# An antibody Fv against holo-[acyl-carrier-protein] synthase

The surface that this antibody covers on holo-[acyl-carrier-protein] synthase is built mainly from helices and the loops beside them. It mixes charged side chains with nonpolar features, among them a loop proline and a tryptophan.

Target sequence: MSSIIGIGIDVVAIDRFQESLDRTPGLLLRVFTPQEAQLKLSSLAARFAAKEALAKALNAKAAFNWQEAEVVSEESGKPSFKFTGEMALRLANHNVHLTLSHDAGIASAMVIVEAN

Starting Fv: VH: QVQLVESGGGVVRPGRSLRLSCAASGFTFSKYDMNWVRQAPGKGLEWVAYIFLTGNKIYYRDSVKGRFTISRDDSKNTLYLQMNSLRTEDTAVYYCARLYYKLLVLEGPILKFDVWGLGTTVTVSS VL: DIVMTQSPLSLSVTPGEPASISCRSSQSLVYFDGNNYLDWYLQKPGHSPQLLIYLASNRASGVPDRFSGSGSGTEYTLKISRVEAEDVGVYYCMQNFQLPYTFGQGTKLEIK

Folding the sequences together gives this model.
């Protein structure tokens, strides 16, 4: 019987996210994997929201590694996380659910973490 | 025992060149953004140049752009500043400074110059 | 460029007495994340600068708790609750809100 151990939600204003990327040297390269960094702004904002929602679900600010929680798209278009490194070890016995939405210049993400 | 040590300063005439080096020890150099900051005699601090930890983002203050080149060699744990076409107003003590940058999820970035070198003096006079 | 203005430019303090240094920026240093991108540095005589305060109010490692920073927007203050002889030097505020990073003119603190 699995149990929910955390829930997180995050919202990102896409124009404010663009301003963050412009203002902060290297922000893109610190948050996103090389594969993610090639994506358009709206997709980057949604992935930023996803990673922040995951951090909220884990309550893991200090231990969170941005590069180890890559957001990927399945063939269906469904988003999911691909974990590597320490994040993969931490979440090895967990199911992580992700959904994204964006409309009207806002990107949002919700994450549910379940123990197996 | 984190340490930054600059070298390569000296006295030169206007229009000449100097190359400054900053040797890093006691930390993983390749994980840090690096900067040059200078201080003219009897004056305050002035930021000069920035280089990202991978070397692919570089910024300069306007007054040195086109004349100075910041670079890094992570295999030697060394930061460089190539200073061409030197002017009397470039006379200063030059510090290398480590920029601590940590992007805390949900809280935004922390930025601070947490380690400073000892400084090397550049004097440009005729 | 963001102009940083410090006052006073120098001050003399009796040991054990408080000191206060102001820093004003030409534009707000607060971003949408709620952080104030303002640091304080001390340069002791004959030494390189050292970090005291980052993000307006956080003490760097090893900095005594008699140092405190406050402020928001365009107005920031560094306070020393009880000045000691080792506190002499020049204090600089610096904004890292955006490039180019800029410093105040410095405030020289002396002991009476």
């Amino acid at each position: 019987m699995s149990s929910i151990i955390g829930i997180g939600i995050d919202v990102v204003a896409i124009d404010r996210f663009q301003e963050s990327l412009d203002r902060t040297p290297g922000l893109l390269l610190r948050v996103f994997t090389p594969q993610e960094a090639q994506l358009k702004l709206s997709s980057l904002a949604a992935r930023f929201a996803a990673k922040e929602a995951l951090a909220k679900a884990l309550n893991a600010k200090a231990a969170f590694n941005w590069q180890e929680a890559e957001v990927v798209s399945e063939e269906s278009g469904k988003p999911s996380f691909k974990f590597t490194g320490e994040m993969a070890l931490r979440l090895a016995n967990h199911n992580v659910h992700l959904t994204l939405s964006h409309d009207a210049g806002i990107a949002s993400a919700m994450v549910i973490v379940e123990a197996n | 025992q984190v340490q930054l040590v600059e070298s390569g300063g000296g006295v030169v005439r206007p229009g000449r060149s100097l190359r400054l080096s900053c040797a890093a020890s006691g930390f993983t150099f390749s994980k840090y953004d690096m900067n040059w900051v200078r201080q003219a005699p009897g004056k305050g601090l002035e930021w000069v140049a920035y280089i990202f930890l991978t070397g692919n983002k570089i910024y300069y203050r306007d007054s040195v752009k086109g004349r100075f080149t910041i670079s890094r060699d992570d295999s030697k744990n060394t930061l460089y500043l190539q200073m061409n076409s030197l002017r009397t107003e470039d006379t200063a003590v030059y510090y290398c400074a480590r920029l601590y940058y940590k992007l805390l999820v949900l809280e935004g970035p922390i930025l601070k110059f947490d380690v400073w070198g000892l400084g090397t003096t550049v004097t440009v006079s005729s | 460029d963001i102009v940083m203005t410090q006052s006073p430019l120098s001050l003399s303090v009796t040991p054990g007495e408080p000191a206060s240094i102001s820093c004003r920026s030409s534009q707000s240093l607060v971003y949408f994340d709620g952080n104030n991108y303002l640091d304080w540095y001390l340069q002791k005589p004959g030494h390189s600068p050292q970090l005291l305060i980052y993000l307006a109010s956080n003490r760097a490692s090893g900095v005594p708790d008699r140092f405190s920073g406050s402020g928001s927007g365009t107005e920031y203050t560094l306070k020393i609750s009880r000045v000691e002889a080792e506190d002499v030097g020049v204090y600089y505020c610096m904004q890292n809100f955006q490039l180019p990073y800029t410093f105040g003119q410095g405030t020289k603190l002396e002991i009476k």

Numbering is sequential along each chain. Antibody residues carry the prefix VH or VL, and residues without one belong to the target. At the start, CDR-H2 covers P25, G26, L29 and R30, and VH D33 forms a salt bridge with R30. CDR-H3 reaches from T24 to the region around A55 and W66, while VL meets R16, S20 and R23.

All structures and effects here come from comparing computed models of the interface, and none is measured. Each candidate is judged against the parent sequence, meaning the best design up to that point.

## 1. VH V105P

Modelling places VH V105P above the parent sequence. In CDR-H3, valine lies against E52, A55, K61, F64 and W66, and proline retains A55, F64 and W66. With no new contact to explain the gain, one inference is that the proline ring steadies the loop over this nonpolar patch. The mutation is carried forward.

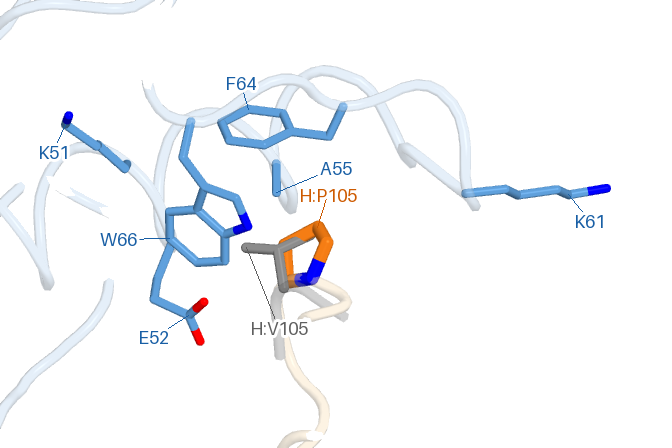
VH V105P near A55, F64 and W66, with the old side chain gray, the new one orange and target residues blue. Only one of the repeated predictions is pictured each time, with dashes for its possible hydrogen bonds; the text goes by what most predictions agree on, which may be fewer bonds.

## 2. VH K57L

The VH K57L mutant is predicted to bind far more avidly than the parent sequence. Lysine at this CDR-H2 position only grazes L29, whereas leucine settles against P25. A nonpolar side chain probably suits the proline ring, which it can cover without the cost of desolvating a charge. The mutation joins the parent sequence.

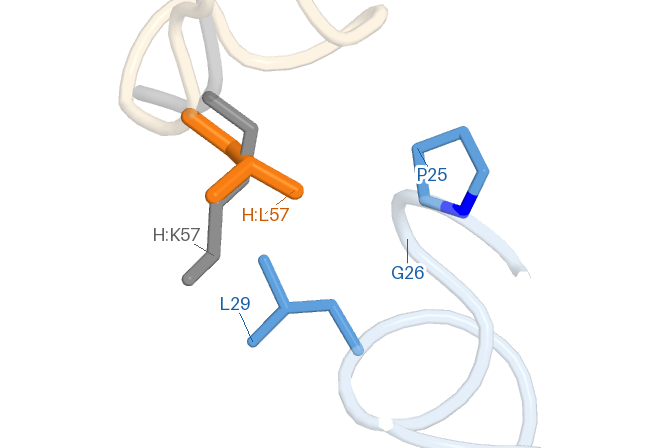
VH K57L beside P25, G26 and L29.

## 3. VH Y50M

When VH Y50M is applied, binding is expected to weaken sharply. Both side chains touch P25 from CDR-H2, so the contacts alone do not explain the loss. A flat, rigid ring may support the proline better than a flexible thioether does. Tyrosine stays.

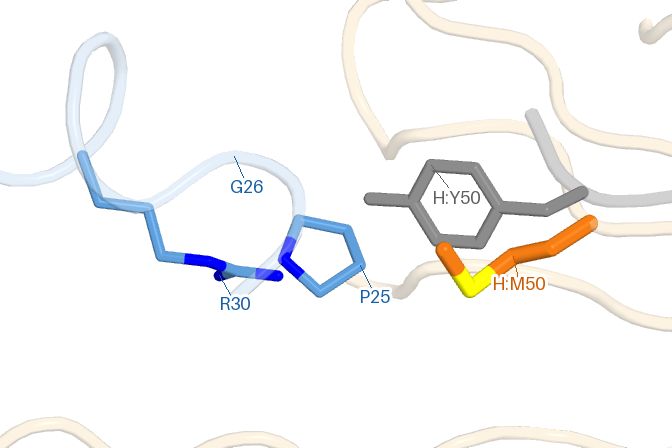
VH Y50M beside P25, G26 and R30.

## 4. VL Y31G

The VL Y31G variant's modelled grip is about as tight as before. In CDR-L1, tyrosine hydrogen-bonds to S20 and rests against S20 and R23, while glycine scarcely reaches R23. A new contact between VL F32 and E19 may offset the loss. The mutation is not adopted.

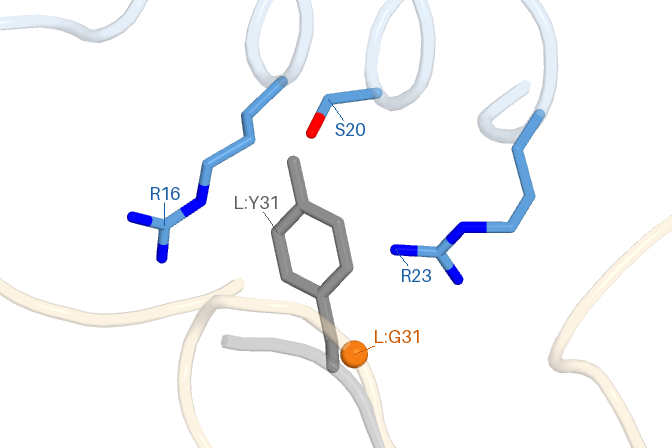
VL Y31G with R16, S20 and R23.

## 5. VH L103M

Between VH L103M and the parent sequence, the predicted advantage goes to the parent. Methionine preserves this CDR-H3 residue's contacts with L27 and W66, including the backbone hydrogen bond to W66, and also reaches F48. However, VH L106 loses touch with K61. That shift, or the cost of ordering a more flexible side chain, may outweigh the added reach.

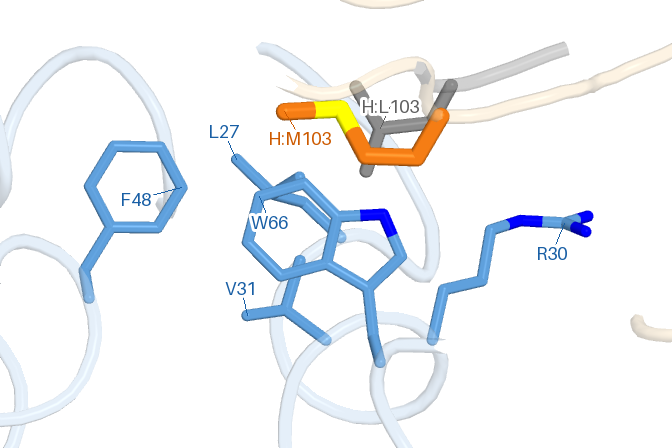
VH L103M among L27, F48 and W66.

## 6. VH P105Y and VL Y31E

Modelling places VH P105Y with VL Y31E far below the parent sequence. VH Y105 keeps A55, K61 and W66 but trades F64 for A60, and VH L106 parts from K61. VL E31 still hydrogen-bonds to S20 and forms a salt bridge with R23, which VL Q98 now also touches. Since VL position 31 tolerates glycine, the bulky replacement for proline is the likelier cause, although neither mutation is tested alone.

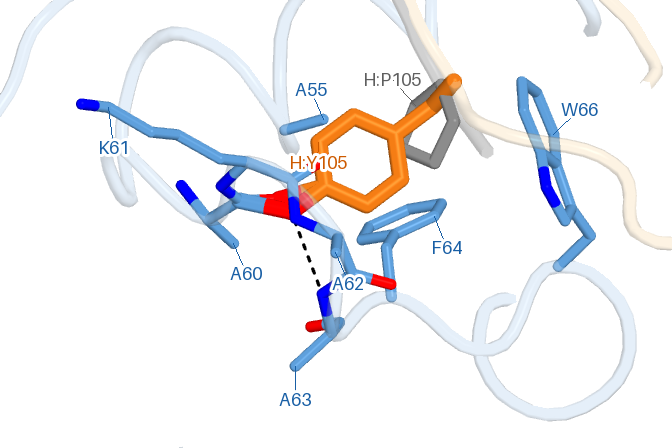
VH P105Y among A55, A60, K61, F64 and W66.

## 7. VH Y101E

The VH Y101E mutant is expected to bind less avidly than the parent sequence. The CDR-H3 tyrosine lies across T24 and R30. Glutamate stays against R30 and adds a salt bridge to it, but gives up T24. Because R30 already pairs with VH D33, another carboxylate may be worth less than the ring's broad surface.

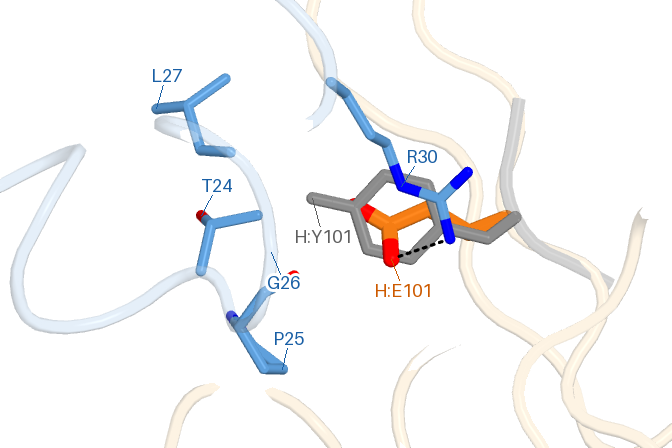
VH Y101E near T24 and R30.

## 8. VH Y59M

With VH Y59M applied, predicted binding persists essentially unchanged. The CDR-H2 tyrosine touches P25, whereas methionine finds no lasting partner, and VH L106 loses its contact with K61. VH Y50 and VH L57 may cover P25 well enough without this ring. The parent sequence stands.

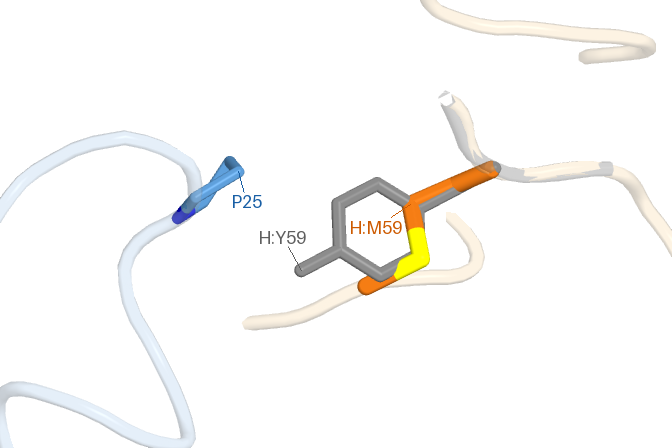
VH Y59M beside P25.

## 9. VH Y50R

The VH Y50R variant's predicted grip is far looser than before. Tyrosine rests on P25, but the arginine variant cannot be placed reliably, so its contacts are unknown. A positive charge plausibly fits poorly beside a nonpolar ring and close to R30.

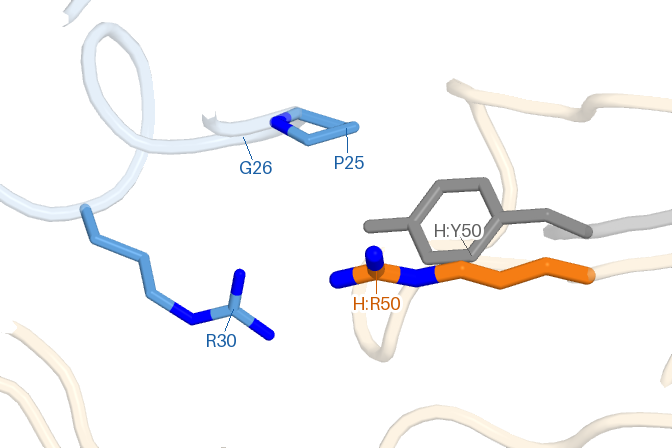
VH Y50R with P25, G26 and R30.

## 10. VH F52L

VH F52L against the parent sequence is roughly a tie in computed binding. Phenylalanine spans G26, L29 and R30 from CDR-H2, while leucine holds only G26. In CDR-H3, VH Y101 moves from T24 to P25, VH P109 picks up T24, and VH P105 releases K61. A smaller hydrophobe appears adequate, perhaps helped by this rearrangement, but phenylalanine is retained.

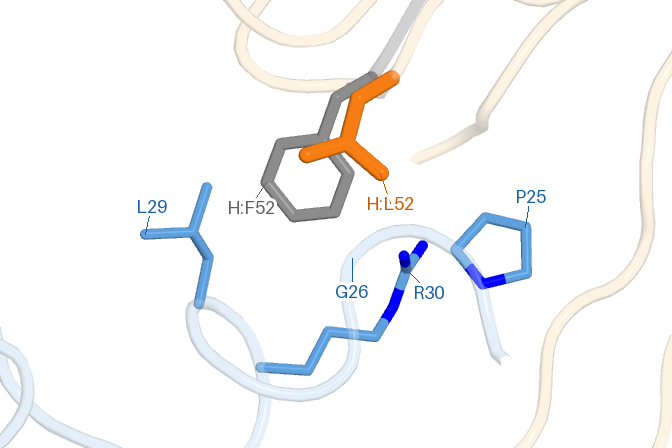
VH F52L near G26, L29 and R30.

## 11. VH F52N

Modelling ranks VH F52N below the parent sequence. Asparagine gives up the ring's hold on G26 and R30 and merely brushes L29. VH Y101 gains P25 and VH P109 gains T24, as in the leucine variant. Asparagine and leucine are similar in size, so their different outcomes suggest that nonpolar character matters here.

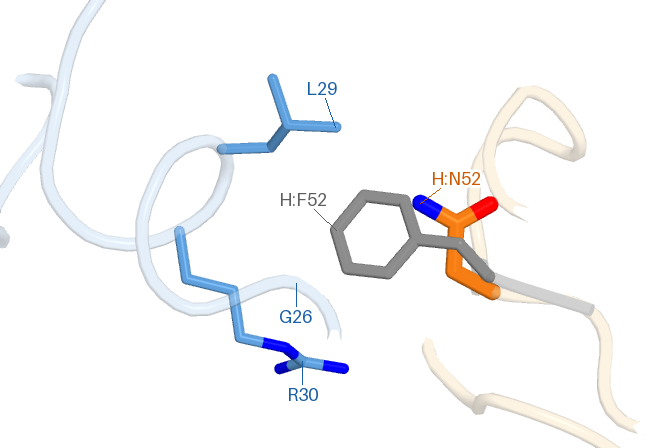
VH F52N near G26, L29 and R30.

## 12. VH Y50E

The VH Y50E mutant is predicted to bind far less avidly than the parent sequence. The ring that meets P25 is gone, and the model offers no trustworthy arrangement in its place. Neutral, positive and negative replacements all fare badly, which points to a need for tyrosine's own shape or chemistry.

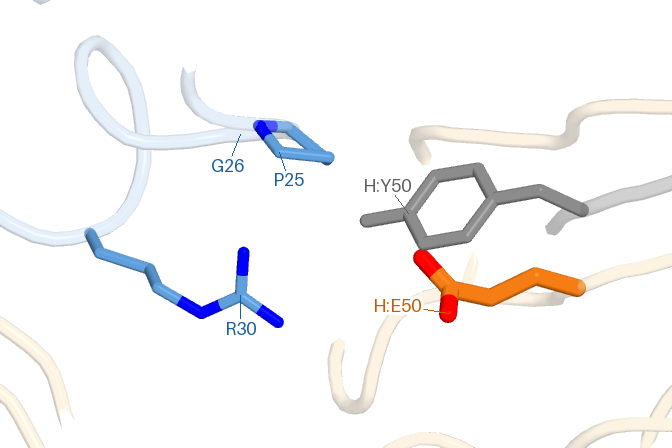
VH Y50E with P25, G26 and R30.

## 13. VH L104I

When VH L104I is applied, binding is expected to remain much the same. This CDR-H3 leucine skims K61, A62 and W66, and isoleucine sits more firmly against K61. The position seems peripheral enough that moving the side chain's branch point matters little. Leucine stays.

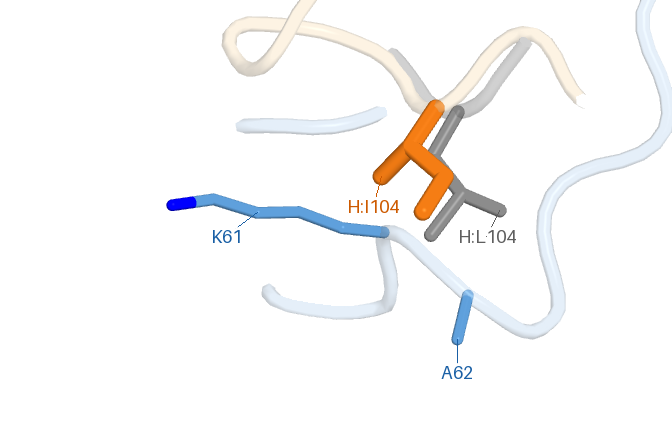
VH L104I beside K61 and A62.

## 14. VH Y101F and VL F32Y

With VH Y101F and VL F32Y together, the modelled grip is tighter than before. The VH ring loses a hydroxyl and still meets T24 and R30, while the CDR-L1 ring gains one and still meets R16. Elsewhere, VH L103 loses L27. These contacts do not explain the improvement, and neither mutation can be credited alone. Both are carried forward.

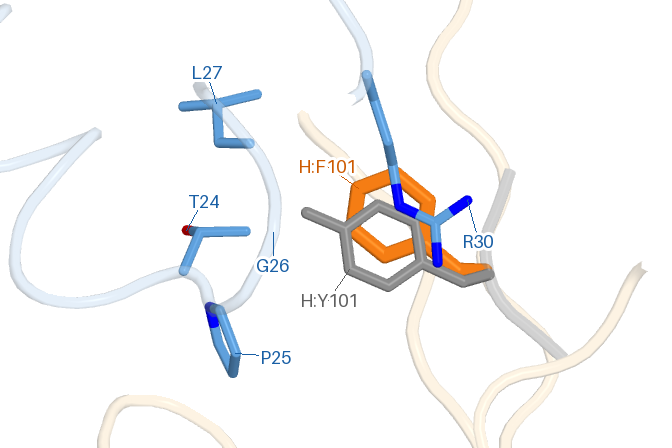
VH Y101F near T24, L27 and R30.

## 15. VL F97V

Comparing VL F97V with the parent sequence gives the parent the advantage in predicted binding. In CDR-L3, phenylalanine lies against R23 and makes a backbone hydrogen bond to it, whereas valine hardly reaches it. VL Y31 loses its links to R16, E19 and S20 and hydrogen-bonds to T24 instead, while VL Q98 hydrogen-bonds to R23. Aromatic rings pair well with arginine, and this one may also help position VL along the helix.

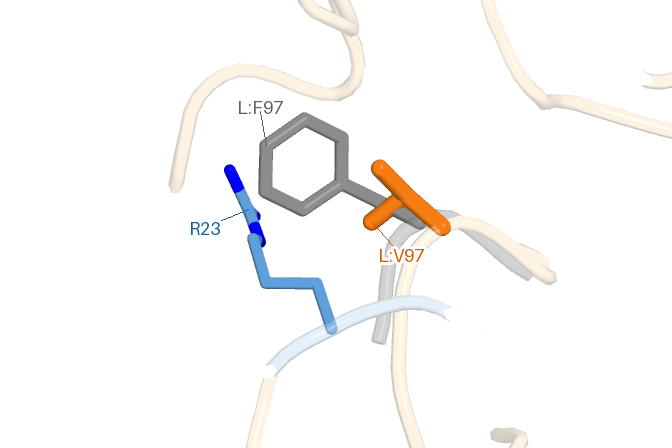
VL F97V beside R23.

## 16. VH F52S and VH L104M

Modelling puts VH F52S with VH L104M below the parent sequence. Serine leaves G26 and R30 and only grazes L29, which VH L53, VH T54 and VH L57 now touch. Methionine makes fuller contact with K61 and A62 than leucine does. The loss fits the earlier result for a polar residue at VH position 52, but the two effects cannot be separated.

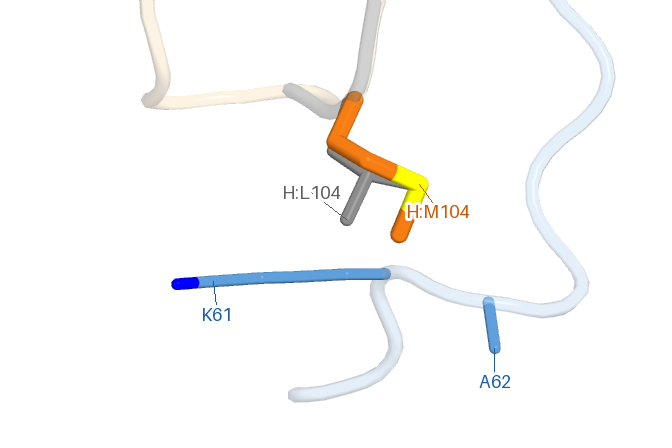
VH L104M beside K61 and A62.

## 17. VL D33Y

The VL D33Y mutant is expected to bind about as well as the parent sequence. The CDR-L1 aspartate has no stable target partner, while tyrosine hydrogen-bonds to E52. VH L103 regains L27, VL Y31 settles against R16, and VL Y32 exchanges R16 for a hydrogen bond to the S20 backbone. Meanwhile, R23 loses its contact with VL Y37 and its backbone hydrogen bond with VL F97. Gains and losses apparently cancel, and the mutation is not kept.

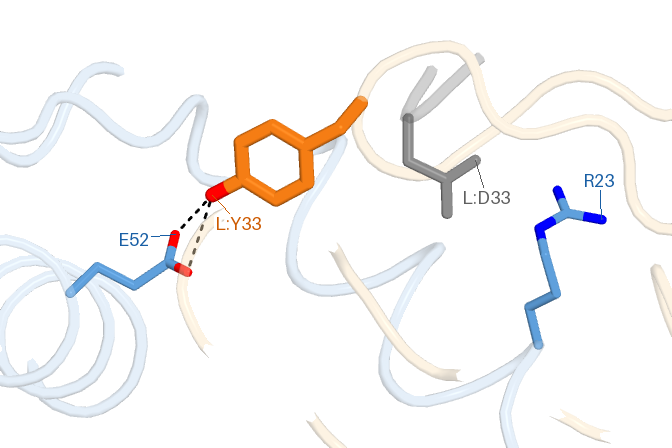
VL D33Y with R23 and E52.

## What the target wants from a binder

The best design combines VH K57L, VH Y101F, VH V105P and VL F32Y. It is predicted to bind far better than the starting Fv, and its interface is modelled with confidence.

Final Fv: VH: QVQLVESGGGVVRPGRSLRLSCAASGFTFSKYDMNWVRQAPGKGLEWVAYIFLTGNLIYYRDSVKGRFTISRDDSKNTLYLQMNSLRTEDTAVYYCARLYFKLLPLEGPILKFDVWGLGTTVTVSS VL: DIVMTQSPLSLSVTPGEPASISCRSSQSLVYYDGNNYLDWYLQKPGHSPQLLIYLASNRASGVPDRFSGSGSGTEYTLKISRVEAEDVGVYYCMQNFQLPYTFGQGTKLEIK

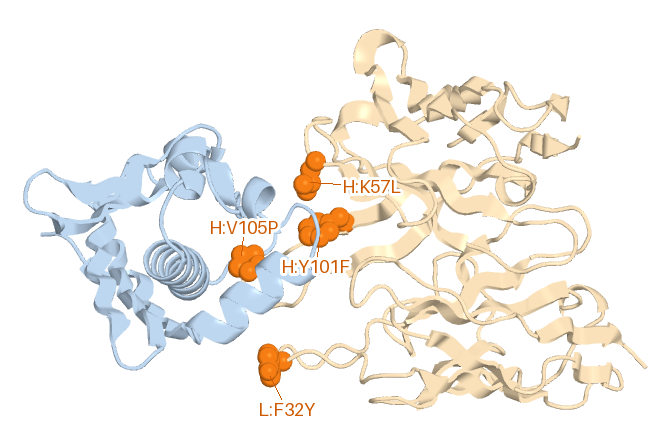
The final complex, with the target pale blue, the binder pale orange and the side chains that differ from the start as orange spheres.

The predictions favor nonpolar cover for the stretch from T24 to R30. Around P25, that means tyrosine at VH 50 and leucine at VH 57. Beside R30, where VH D33 keeps its salt bridge, they favor a hydrophobe such as phenylalanine or leucine at VH 52 and an aromatic ring at VH 101. The patch around W66 is best served by leucine at VH 103 and a compact proline at VH 105, and R23 by phenylalanine at VL 97.

VH 59, VH 104, VL 31 and VL 33 each tolerate a substitution without clear benefit. The models disfavor replacing VH Y50, putting a small polar residue at VH 52, trading the VH 101 ring for a carboxylate, shrinking VL F97 and, less certainly, adding bulk at VH 105. On this surface, an extra salt bridge or hydrogen bond does not by itself ensure better predicted binding.